Client: What surface of the target does this antibody Fv cover?

Consultant: A patch of loops, strands and neighbouring helical residues on a DUF6883 domain-containing protein from Methylobacterium. Every structure and binding verdict here comes from computation, not experiment.

Client: The target sequence is: MRPGFDGRPDLVIPFPKLTHYLLHDQGAAPSKAKFFIGHGFDRRVPIVLAQALWRQASPENYQSVRIVPFGRNLVFEGPILTPHGTAPIILSVWHAPHDDPRHVARFVTAYPS

The starting design, numbered sequentially along each chain, is: VH: EVTLKESGPALVKPTQTLTLTCTFSGFSLSTSRFIVGWIRQPPGKALEWLANIFSEDNKQYNPSLKNRLTISKDTSKNQVVLTMTNMDPVDTATYYCAREGYSGFHVWGQGTMVTVSS VL: DIQMTQSPSSLSASVGDRVTITCLASEDINGLLAWYQQKPGKAPKLLIYAADNLQSGVPSRFSGSGSGTDYTLTISSLQPEDFATYYCQQTLEFPLTFGGGTKVEIK

Modelled complex:
């Protein structure tokens, strides 16, 4: 839970979203995977990307909330600190179901902005 | 237990306006958060989403039909209403209302068949 | 708009068979996909939400998998009551869109 961020749910990343999607250059989103792999993130150590995404999704990077069919998407735009020491600007998207009493938003996607 | 029931005419003439009502039981629209959708299915064909309404009164329409659709809620009657103008024989379908569950439509009405013919 | 292409359109299988139904999205839907079962003359029933979460009361022989654009519904051991048409639906964005359906017939 981040200090100073008011009202957003807890952010959760299912690790297959990293290993089989964002860090899988032969997967469903190869251009996104090439971006993150090219900046030094490694499919074998997905926790590094997870921690970078959690830090990027901070109150100062909060951009918007979009109403979506079964809830809302939180959008964060700002730099992500990479293993290569770069800080490219990305969008990250997190989905909060409308009727979820746990107040949890699940990682949807991220890409360079 | 939450249930939904669609009501409206079984037969509509071309160019007429269709009004469908979804009535809730076991659940109050005035005191609950909800998302209600309307979905139709022509005989032997796939499901087609028409509109959603949120308890916060946000409304979303299928853009291929948005000039023809109006969705509203009447919380005092525990109802959601769909109006569709300028009906045509291609609009012949079973019409369903459904309530959201956890990221999908969990509770459905039984559906009401609407035939559009002269 | 996101198009959902479902395959096969129909299949026949014996009781006990493993059945696999595929749903392809025209763009990345990030695991935001639902599966429904519809029996003749009845409303659809939600089976799977968010790609791989089994809805309460649904038998464990049903499972969902996939990511990105490619999704699969699996029935591990087909039962006579599984005769139905199955639909996928992307739940990422408006307008909500369904696949064309897969009719499963029991031999």
């Amino acid at each position: 839970m981040r200090p100073g961020f008011d009202g957003r749910p807890d952010l959760v990343i299912p690790f297959p979203k990293l290993t089989h999607y964002l860090l899988h250059d032969q997967g469903a989103a190869p251009s996104k995977a090439k971006f993150f792999i090219g900046h030094g993130f490694d499919r074998r150590v997905p926790i590094v990307l997870a921690q970078a995404l959690w830090r990027q999704a901070s109150p100062e990077n909060y951009q918007s909330v979009r109403i979506v069919p079964f809830g809302r998407n939180l959008v964060f735009e700002g730099p992500i600190l990479t293993p290569h020491g770069t800080a490219p600007i990305i969008l990250s998207v997190w989905h909060a179901p409308h009727d979820d009493p746990r107040h949890v938003a699940r990682f949807v996607t991220a890409y360079p902005s | 237990e939450v249930t939904l029931k669609e009501s409206g005419p079984a037969l509509v003439k071309p160019t007429q306006t269709l009004t469908l009502t979804c009535t809730f039981s076991g659940f109050s629209l005035s005191t609950s958060r909800f998302i209600v959708g309307w979905i139709r299915q022509p005989p032997g064909k796939a499901l087609e989403w028409l509109a959603n309404i949120f308890s916060e009164d946000n409304k979303q329409y299928n853009p291929s039909l948005k000039n023809r659709l109006t969705i509203s809620k009447d919380t005092s009657k525990n109802q959601v209403v769909l109006t569709m103008t300028n009906m045509d024989p291609v609009d012949t379908a079973t019409y369903y209302c459904a309530r959201e569950g956890y990221s999908g439509f969990h509770v459905w009405g039984q559906g009401t068949m609407v035939t559009v013919s002269s | 708009d996101i198009q959902m292409t479902q395959s096969p359109s129909s299949l026949s299988a014996s009781v006990g068979d493993r059945v696999t139904i595929t749903c392809l999205a025209s763009e990345d839907i990030n695991g935001l996909l639902a599966w429904y079962q519809q029996k003749p003359g009845k409303a659809p029933k939600l089976l799977i939400y968010a790609a791989d979460n089994l809805q309460s009361g649904v038998p464990s022989r049903f499972s969902g998998s996939g990511s990105g654009t490619d999704y699969t519904l699996t029935i591990s051991s087909l039962q006579p009551e599984d005769f139905a048409t199955y639909y996928c639906q992307q739940t990422l964005e408006f307008p909500l869109t369904f696949g064309g359906g897969t009719k499963v017939e029991i031999k």

VH E100 lies against target F70, near the like-charged target D99, and VL F94 meets target V68 and P69. Does VH E to L at position 100, with VL F to W at position 94, gain or lose affinity?

Consultant: It loses a great deal of predicted affinity, and no reliable complex emerges. Tryptophan may crowd the target loop, but either substitution could be responsible.

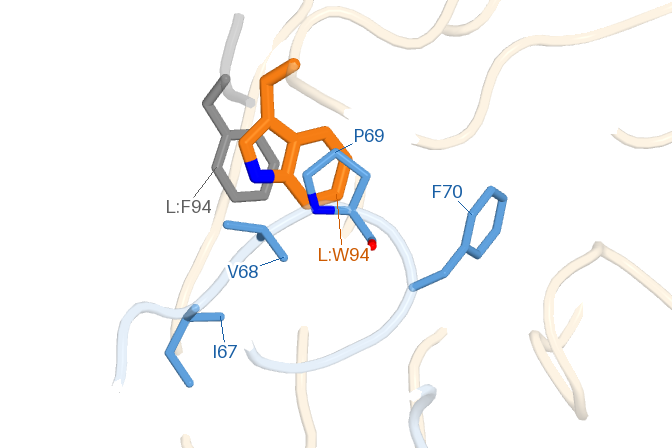
VL F to W at position 94 beside target I67 to F70, with the old side chain gray, the new one orange and target residues blue. Here and below, any dashes link polar atoms that lie close in one sampled model; the discussion ignores those that don't recur across predictions.

Client: VL L32 grazes target H95. Is VL L to F at position 32 likely to make the binder stickier?

Consultant: No, it is predicted to be less sticky than the start. Its placement is uncertain, so contacts offer no explanation.

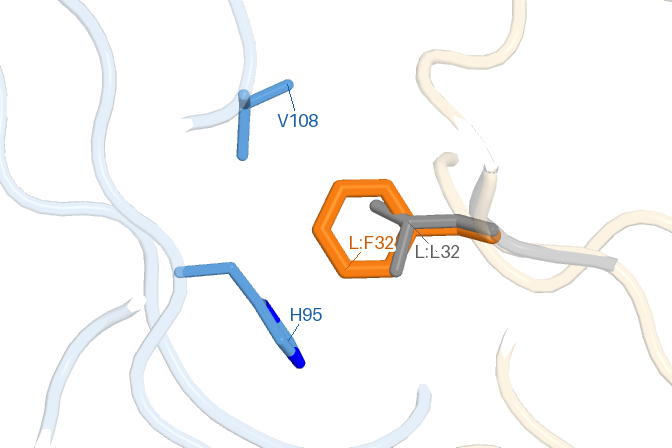
VL L to F at position 32, overlaid on the earlier pose near target H95 and V108.

Client: VH N52 hydrogen-bonds to the backbone of target P69, and VH F54 rests on target I67 and H98. Do VH N to F at position 52 and F to L at position 54 hold the target more firmly?

Consultant: No, far less firmly in the prediction, with no dependable pose. Phenylalanine cannot supply that hydrogen bond and leucine offers less flat surface, so both may contribute.

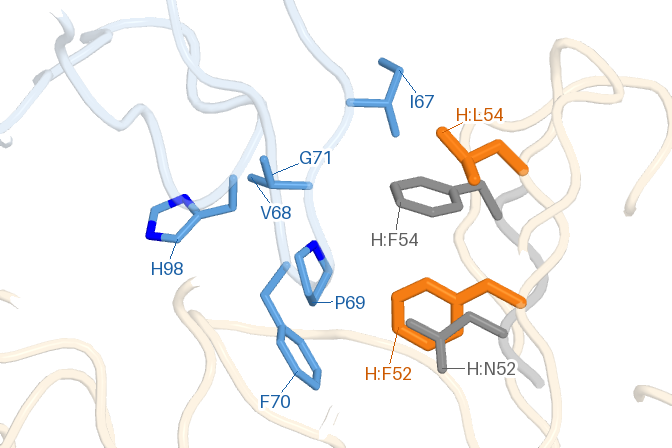
VH N to F at position 52 and F to L at position 54, near target I67, P69 and H98.

Client: VL E93 brushes target P69. Does VL E to Q at position 93 make the binder stick better?

Consultant: No, predicted binding is far worse, and the pose is unresolved. Glutamine keeps the shape but drops the negative charge, suggesting that the charge matters.

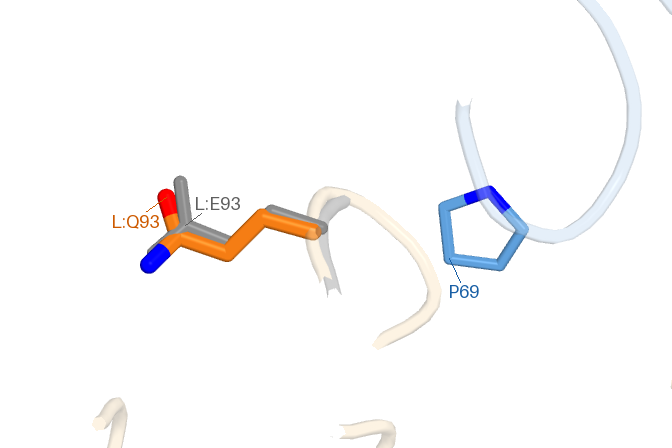
VL E to Q at position 93, overlaid on the earlier pose near target P69.

Client: At that same contact, will the target be bound less tightly after VL E to M at position 93?

Consultant: Yes, much less tightly as modelled, again without a settled pose. A hydrophobic replacement also fails, consistent with a need for the carboxylate.

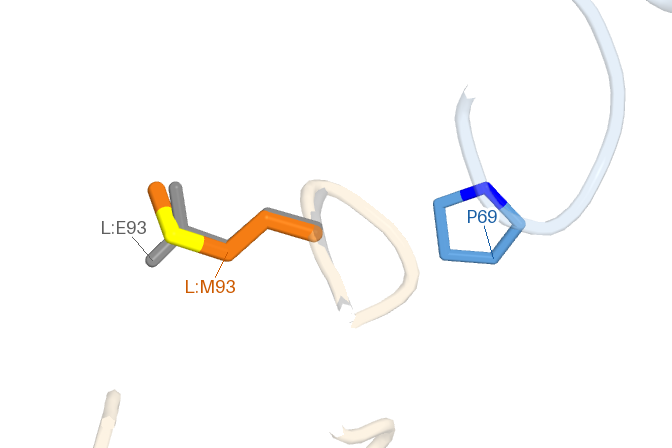
VL E to M at position 93, overlaid on the earlier pose near target P69.

Client: VH Q60 has no consistent target contact. Is binding better after VH Q to F at position 60, or not?

Consultant: Better, the prediction says, and this design becomes the current lead. Both the new ring and VH N58 now lie against target I67, probably burying more of that hydrophobic side chain.

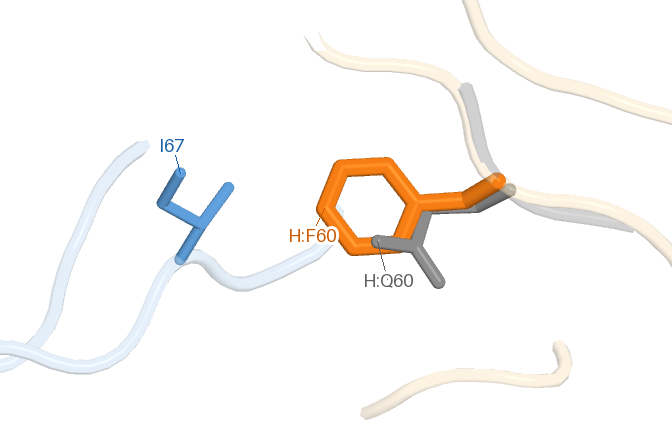
VH Q to F at position 60 beside target I67.

Client: VH G104 skims target F70. Does VH G to R at position 104 gain or lose affinity against the current lead?

Consultant: Neither; computed affinity is about the same, so glycine stays. Arginine also just skims target F70. Elsewhere, VL D28 loses its hydrogen bond and packing with target Y21, and VL N30 leaves target V108, apparently at little net cost.

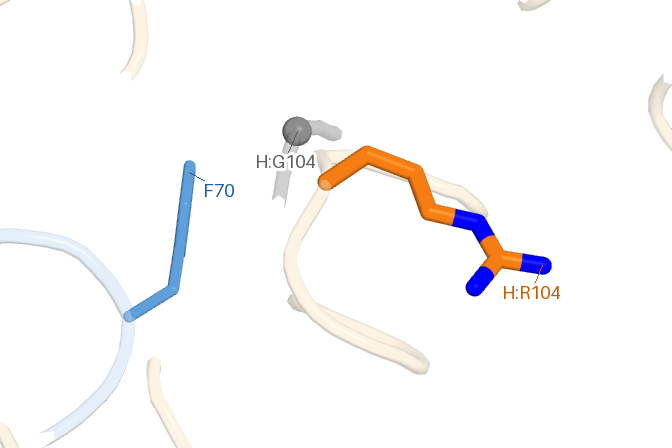
VH G to R at position 104 beside target F70.

Client: VH G101 lightly contacts target F70 and D99. Is VH G to N at position 101 likely to be stickier?

Consultant: No, it is expected to be far less sticky, and has no trustworthy pose. The loop may need glycine's small size or backbone freedom.

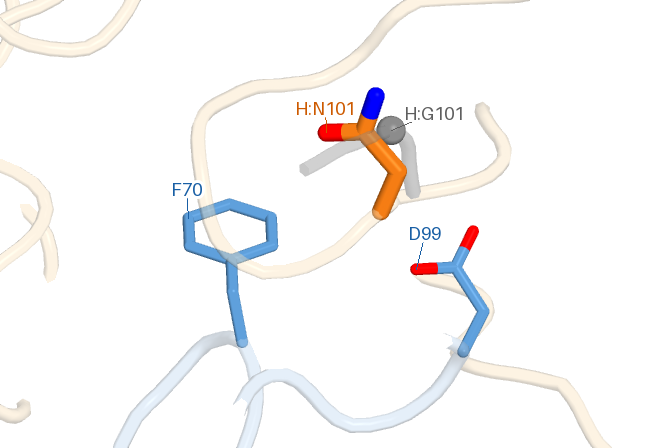
VH G to N at position 101, overlaid on the earlier pose near target F70 and D99.

Client: VH E56 hydrogen-bonds to target H98, and VL T91 sits against target F70. Do VH E to Y at position 56 and VL T to V at position 91 give a firmer hold?

Consultant: No, the predicted hold is far weaker, with no clear arrangement. Losing either the carboxylate or threonine's hydroxyl could matter; this design cannot separate them.

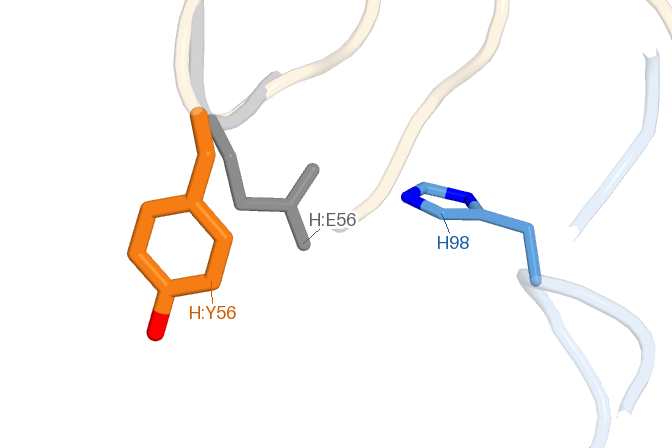
VH E to Y at position 56, overlaid on the earlier pose near target H98.

Client: In the current lead, VL L32 makes no lasting target contact. Does VL L to F at position 32 improve binding in this background?

Consultant: Yes, it improves predicted binding and is carried forward. The ring reaches target H95 and V108. Only VH F60 distinguishes this design from the earlier one with this substitution, so perhaps it steadies a pose in which the larger ring fits.

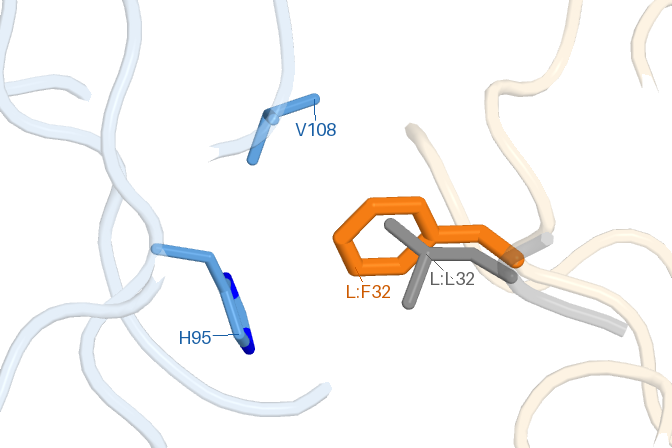
VL L to F at position 32 beside target H95 and V108.

Client: VH S103 has a glancing contact with target F70. Will binding be less tight after VH S to T at position 103?

Consultant: Yes, far less tight by prediction, and the binder cannot be placed reliably. Even one extra methyl group may disturb this loop.

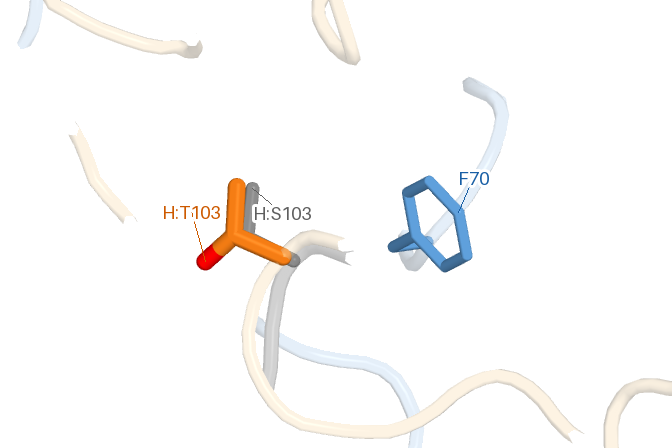
VH S to T at position 103, overlaid on the earlier pose near target F70.

Client: At the same serine, is binding better after VH S to W at position 103?

Consultant: No, modelled binding is much worse. Tryptophan only grazes target F70, and the binder shifts. Hydrogen bonds from VH R33 to target H98 and VL N30 to target Y21 disappear, as does VH Y102's contact with target P97. Both substitutions suggest there is little room here.

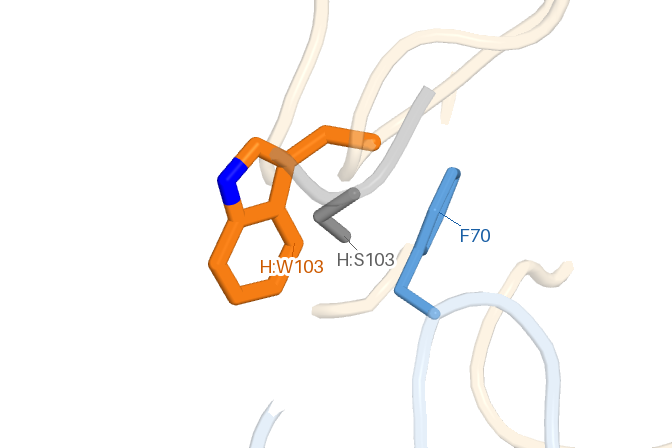
VH S to W at position 103 beside target F70.

Client: VH F54 spans target I67 and H98. Does VH F to S at position 54 gain or lose affinity?

Consultant: It loses predicted affinity heavily, leaving no convincing pose. Small, polar serine presumably cannot replace the ring's packing across two stretches of the target.

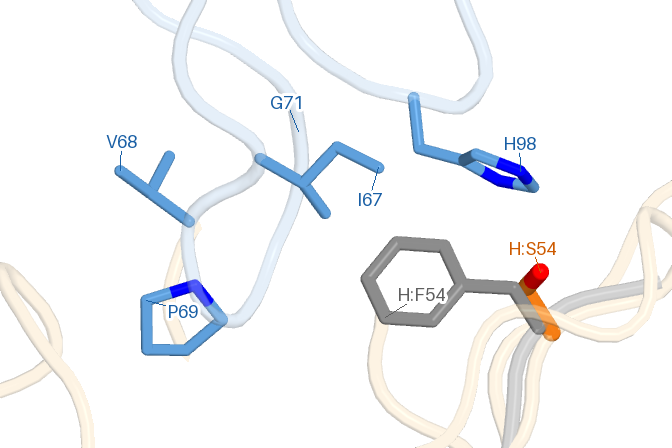
VH F to S at position 54, overlaid on the earlier pose near target I67 and H98.

Client: VH E100 still presses on target F70. Is VH E to G at position 100 likely to make the binder stickier?

Consultant: Yes, it is predicted to be stickier, and becomes the current lead. Glycine only brushes target F70 and D99, so the gain may come from removing an acid near a hydrophobic ring and another acid. Leucine also removes that charge in the earlier, weaker design, but it is bulkier and comes with a second substitution.

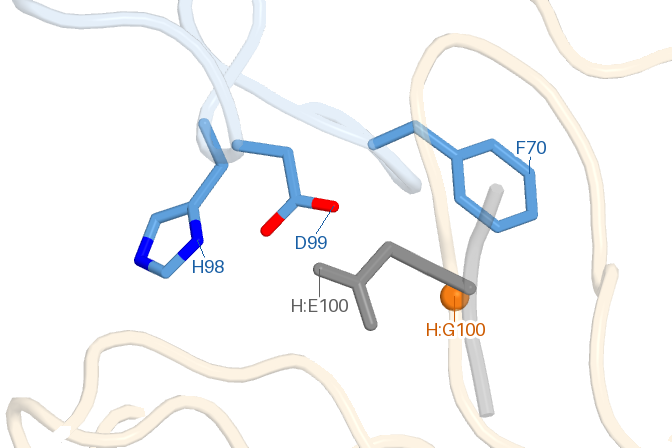
VH E to G at position 100 near target F70, H98 and D99.

Client: VH R33 lies against target H98, hydrogen-bonding to its backbone and side chain. VL N30 hydrogen-bonds to target Y21 and contacts target V108. Do VH R to L at position 33 and VL N to Q at position 30 help it stick?

Consultant: No, computed binding is worse. Leucine contacts target H98 and D99, and glutamine target V108 and T109, but the hydrogen bonds are gone. That probably explains the loss, though neither substitution can be singled out.

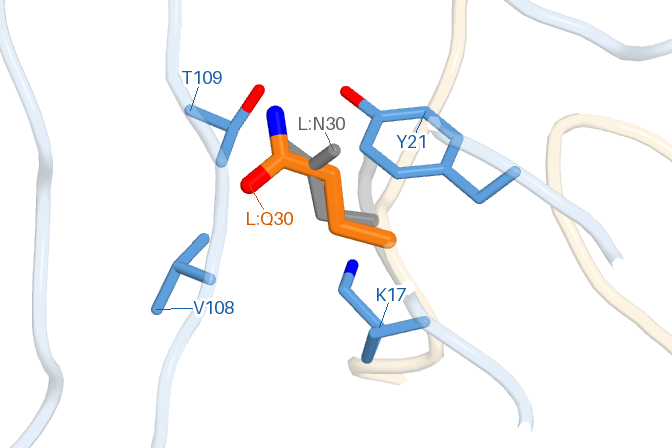
VL N to Q at position 30 near target Y21, V108 and T109.

Client: VL N30 keeps those contacts in the current lead, while VL L92 skims target V68 and P69. Will the target be bound less tightly after VL N to Y at position 30 and L to F at position 92?

Consultant: No, more tightly in the prediction, and both are kept. Tyrosine lies across target Y21, V108 and T109 and hydrogen-bonds to target K32. Phenylalanine lightly contacts target V68, P69, N73 and V108. Broader aromatic coverage plausibly helps, but the credit belongs to the pair.

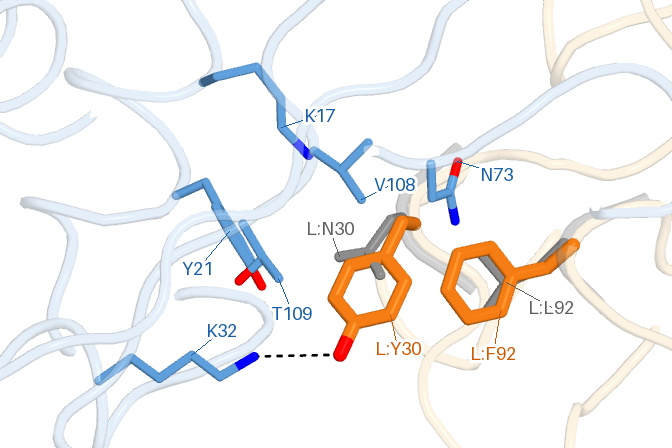
VL N to Y at position 30 and L to F at position 92, near target Y21, K32, N73, V108 and T109.

Client: VH G104 still just reaches target F70. Is binding better after VH G to M at position 104, or not?

Consultant: Not better; predicted binding is essentially unchanged, and the current lead stands. Like arginine, methionine hardly engages target F70, so extra length seems to add nothing.

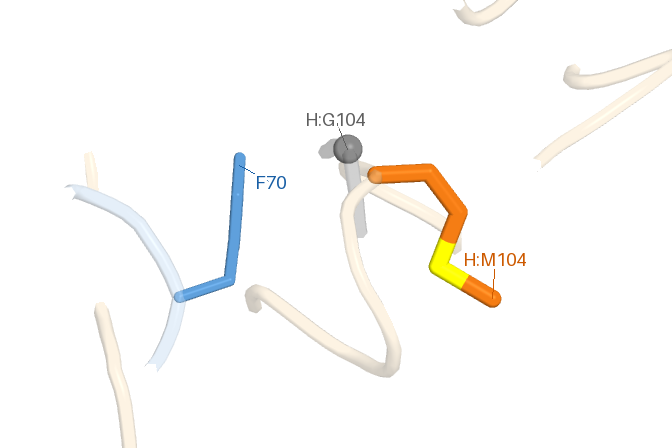
VH G to M at position 104 beside target F70.

Client: VH F105 rests against target F70. Does VH F to R at position 105 gain or lose affinity?

Consultant: It loses modelled affinity. Arginine contacts target D99 instead, while VH Y102 gains contact with target F70 and a hydrogen bond to target H95. However, VH N52 loses its bond to the target P69 backbone, and VL L96 leaves target F70. Loosening the grip on that loop probably outweighs the gains.

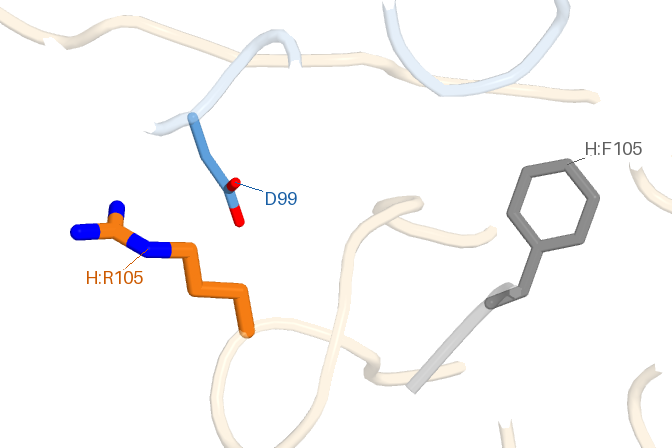
VH F to R at position 105 near target D99, with the old binder overlaid on the new pose.

Client: Which design ranks best overall?

Consultant: The one carrying VH F60 and G100 with VL Y30, F32 and F92. Its interface is confidently modelled, and its predicted binding is far better than the start's. Its sequence is: VH: EVTLKESGPALVKPTQTLTLTCTFSGFSLSTSRFIVGWIRQPPGKALEWLANIFSEDNKFYNPSLKNRLTISKDTSKNQVVLTMTNMDPVDTATYYCARGGYSGFHVWGQGTMVTVSS VL: DIQMTQSPSSLSASVGDRVTITCLASEDIYGFLAWYQQKPGKAPKLLIYAADNLQSGVPSRFSGSGSGTDYTLTISSLQPEDFATYYCQQTFEFPLTFGGGTKVEIK

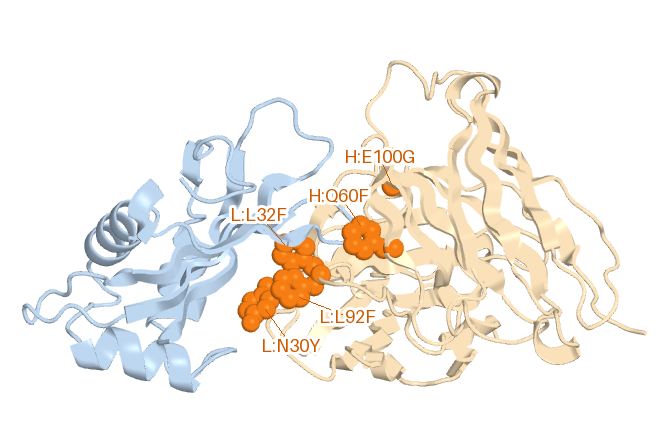
The whole final complex, with the target pale blue, the binder pale orange and side chains that differ from the start as orange spheres.

Client: What does this target want from a binder?

Consultant: The predictions favor a largely hydrophobic cradle for target V68, P69 and F70, built from VH I35 and F105 and VL T91, F94 and L96, with VH N52 bonding to the loop's backbone. Around it they favor aromatic rings: VH F54 and F60 on target I67, VL F32 on target H95 and V108 once VH F60 is present, and VL Y30, paired with VL F92, toward target Y21 and V108.

The favored polar partners are VH R33 and E56 for target H98, and an acid at VL position 93, which forms a salt bridge with target R66 in the best design. The predictions also prefer small residues at VH positions 100, 101 and 103, while enlarging VH G104 brings no benefit. They argue against neutralizing VL E93, giving up the rings of VH F54 or F105, and assuming that a substitution behaves alike in every background.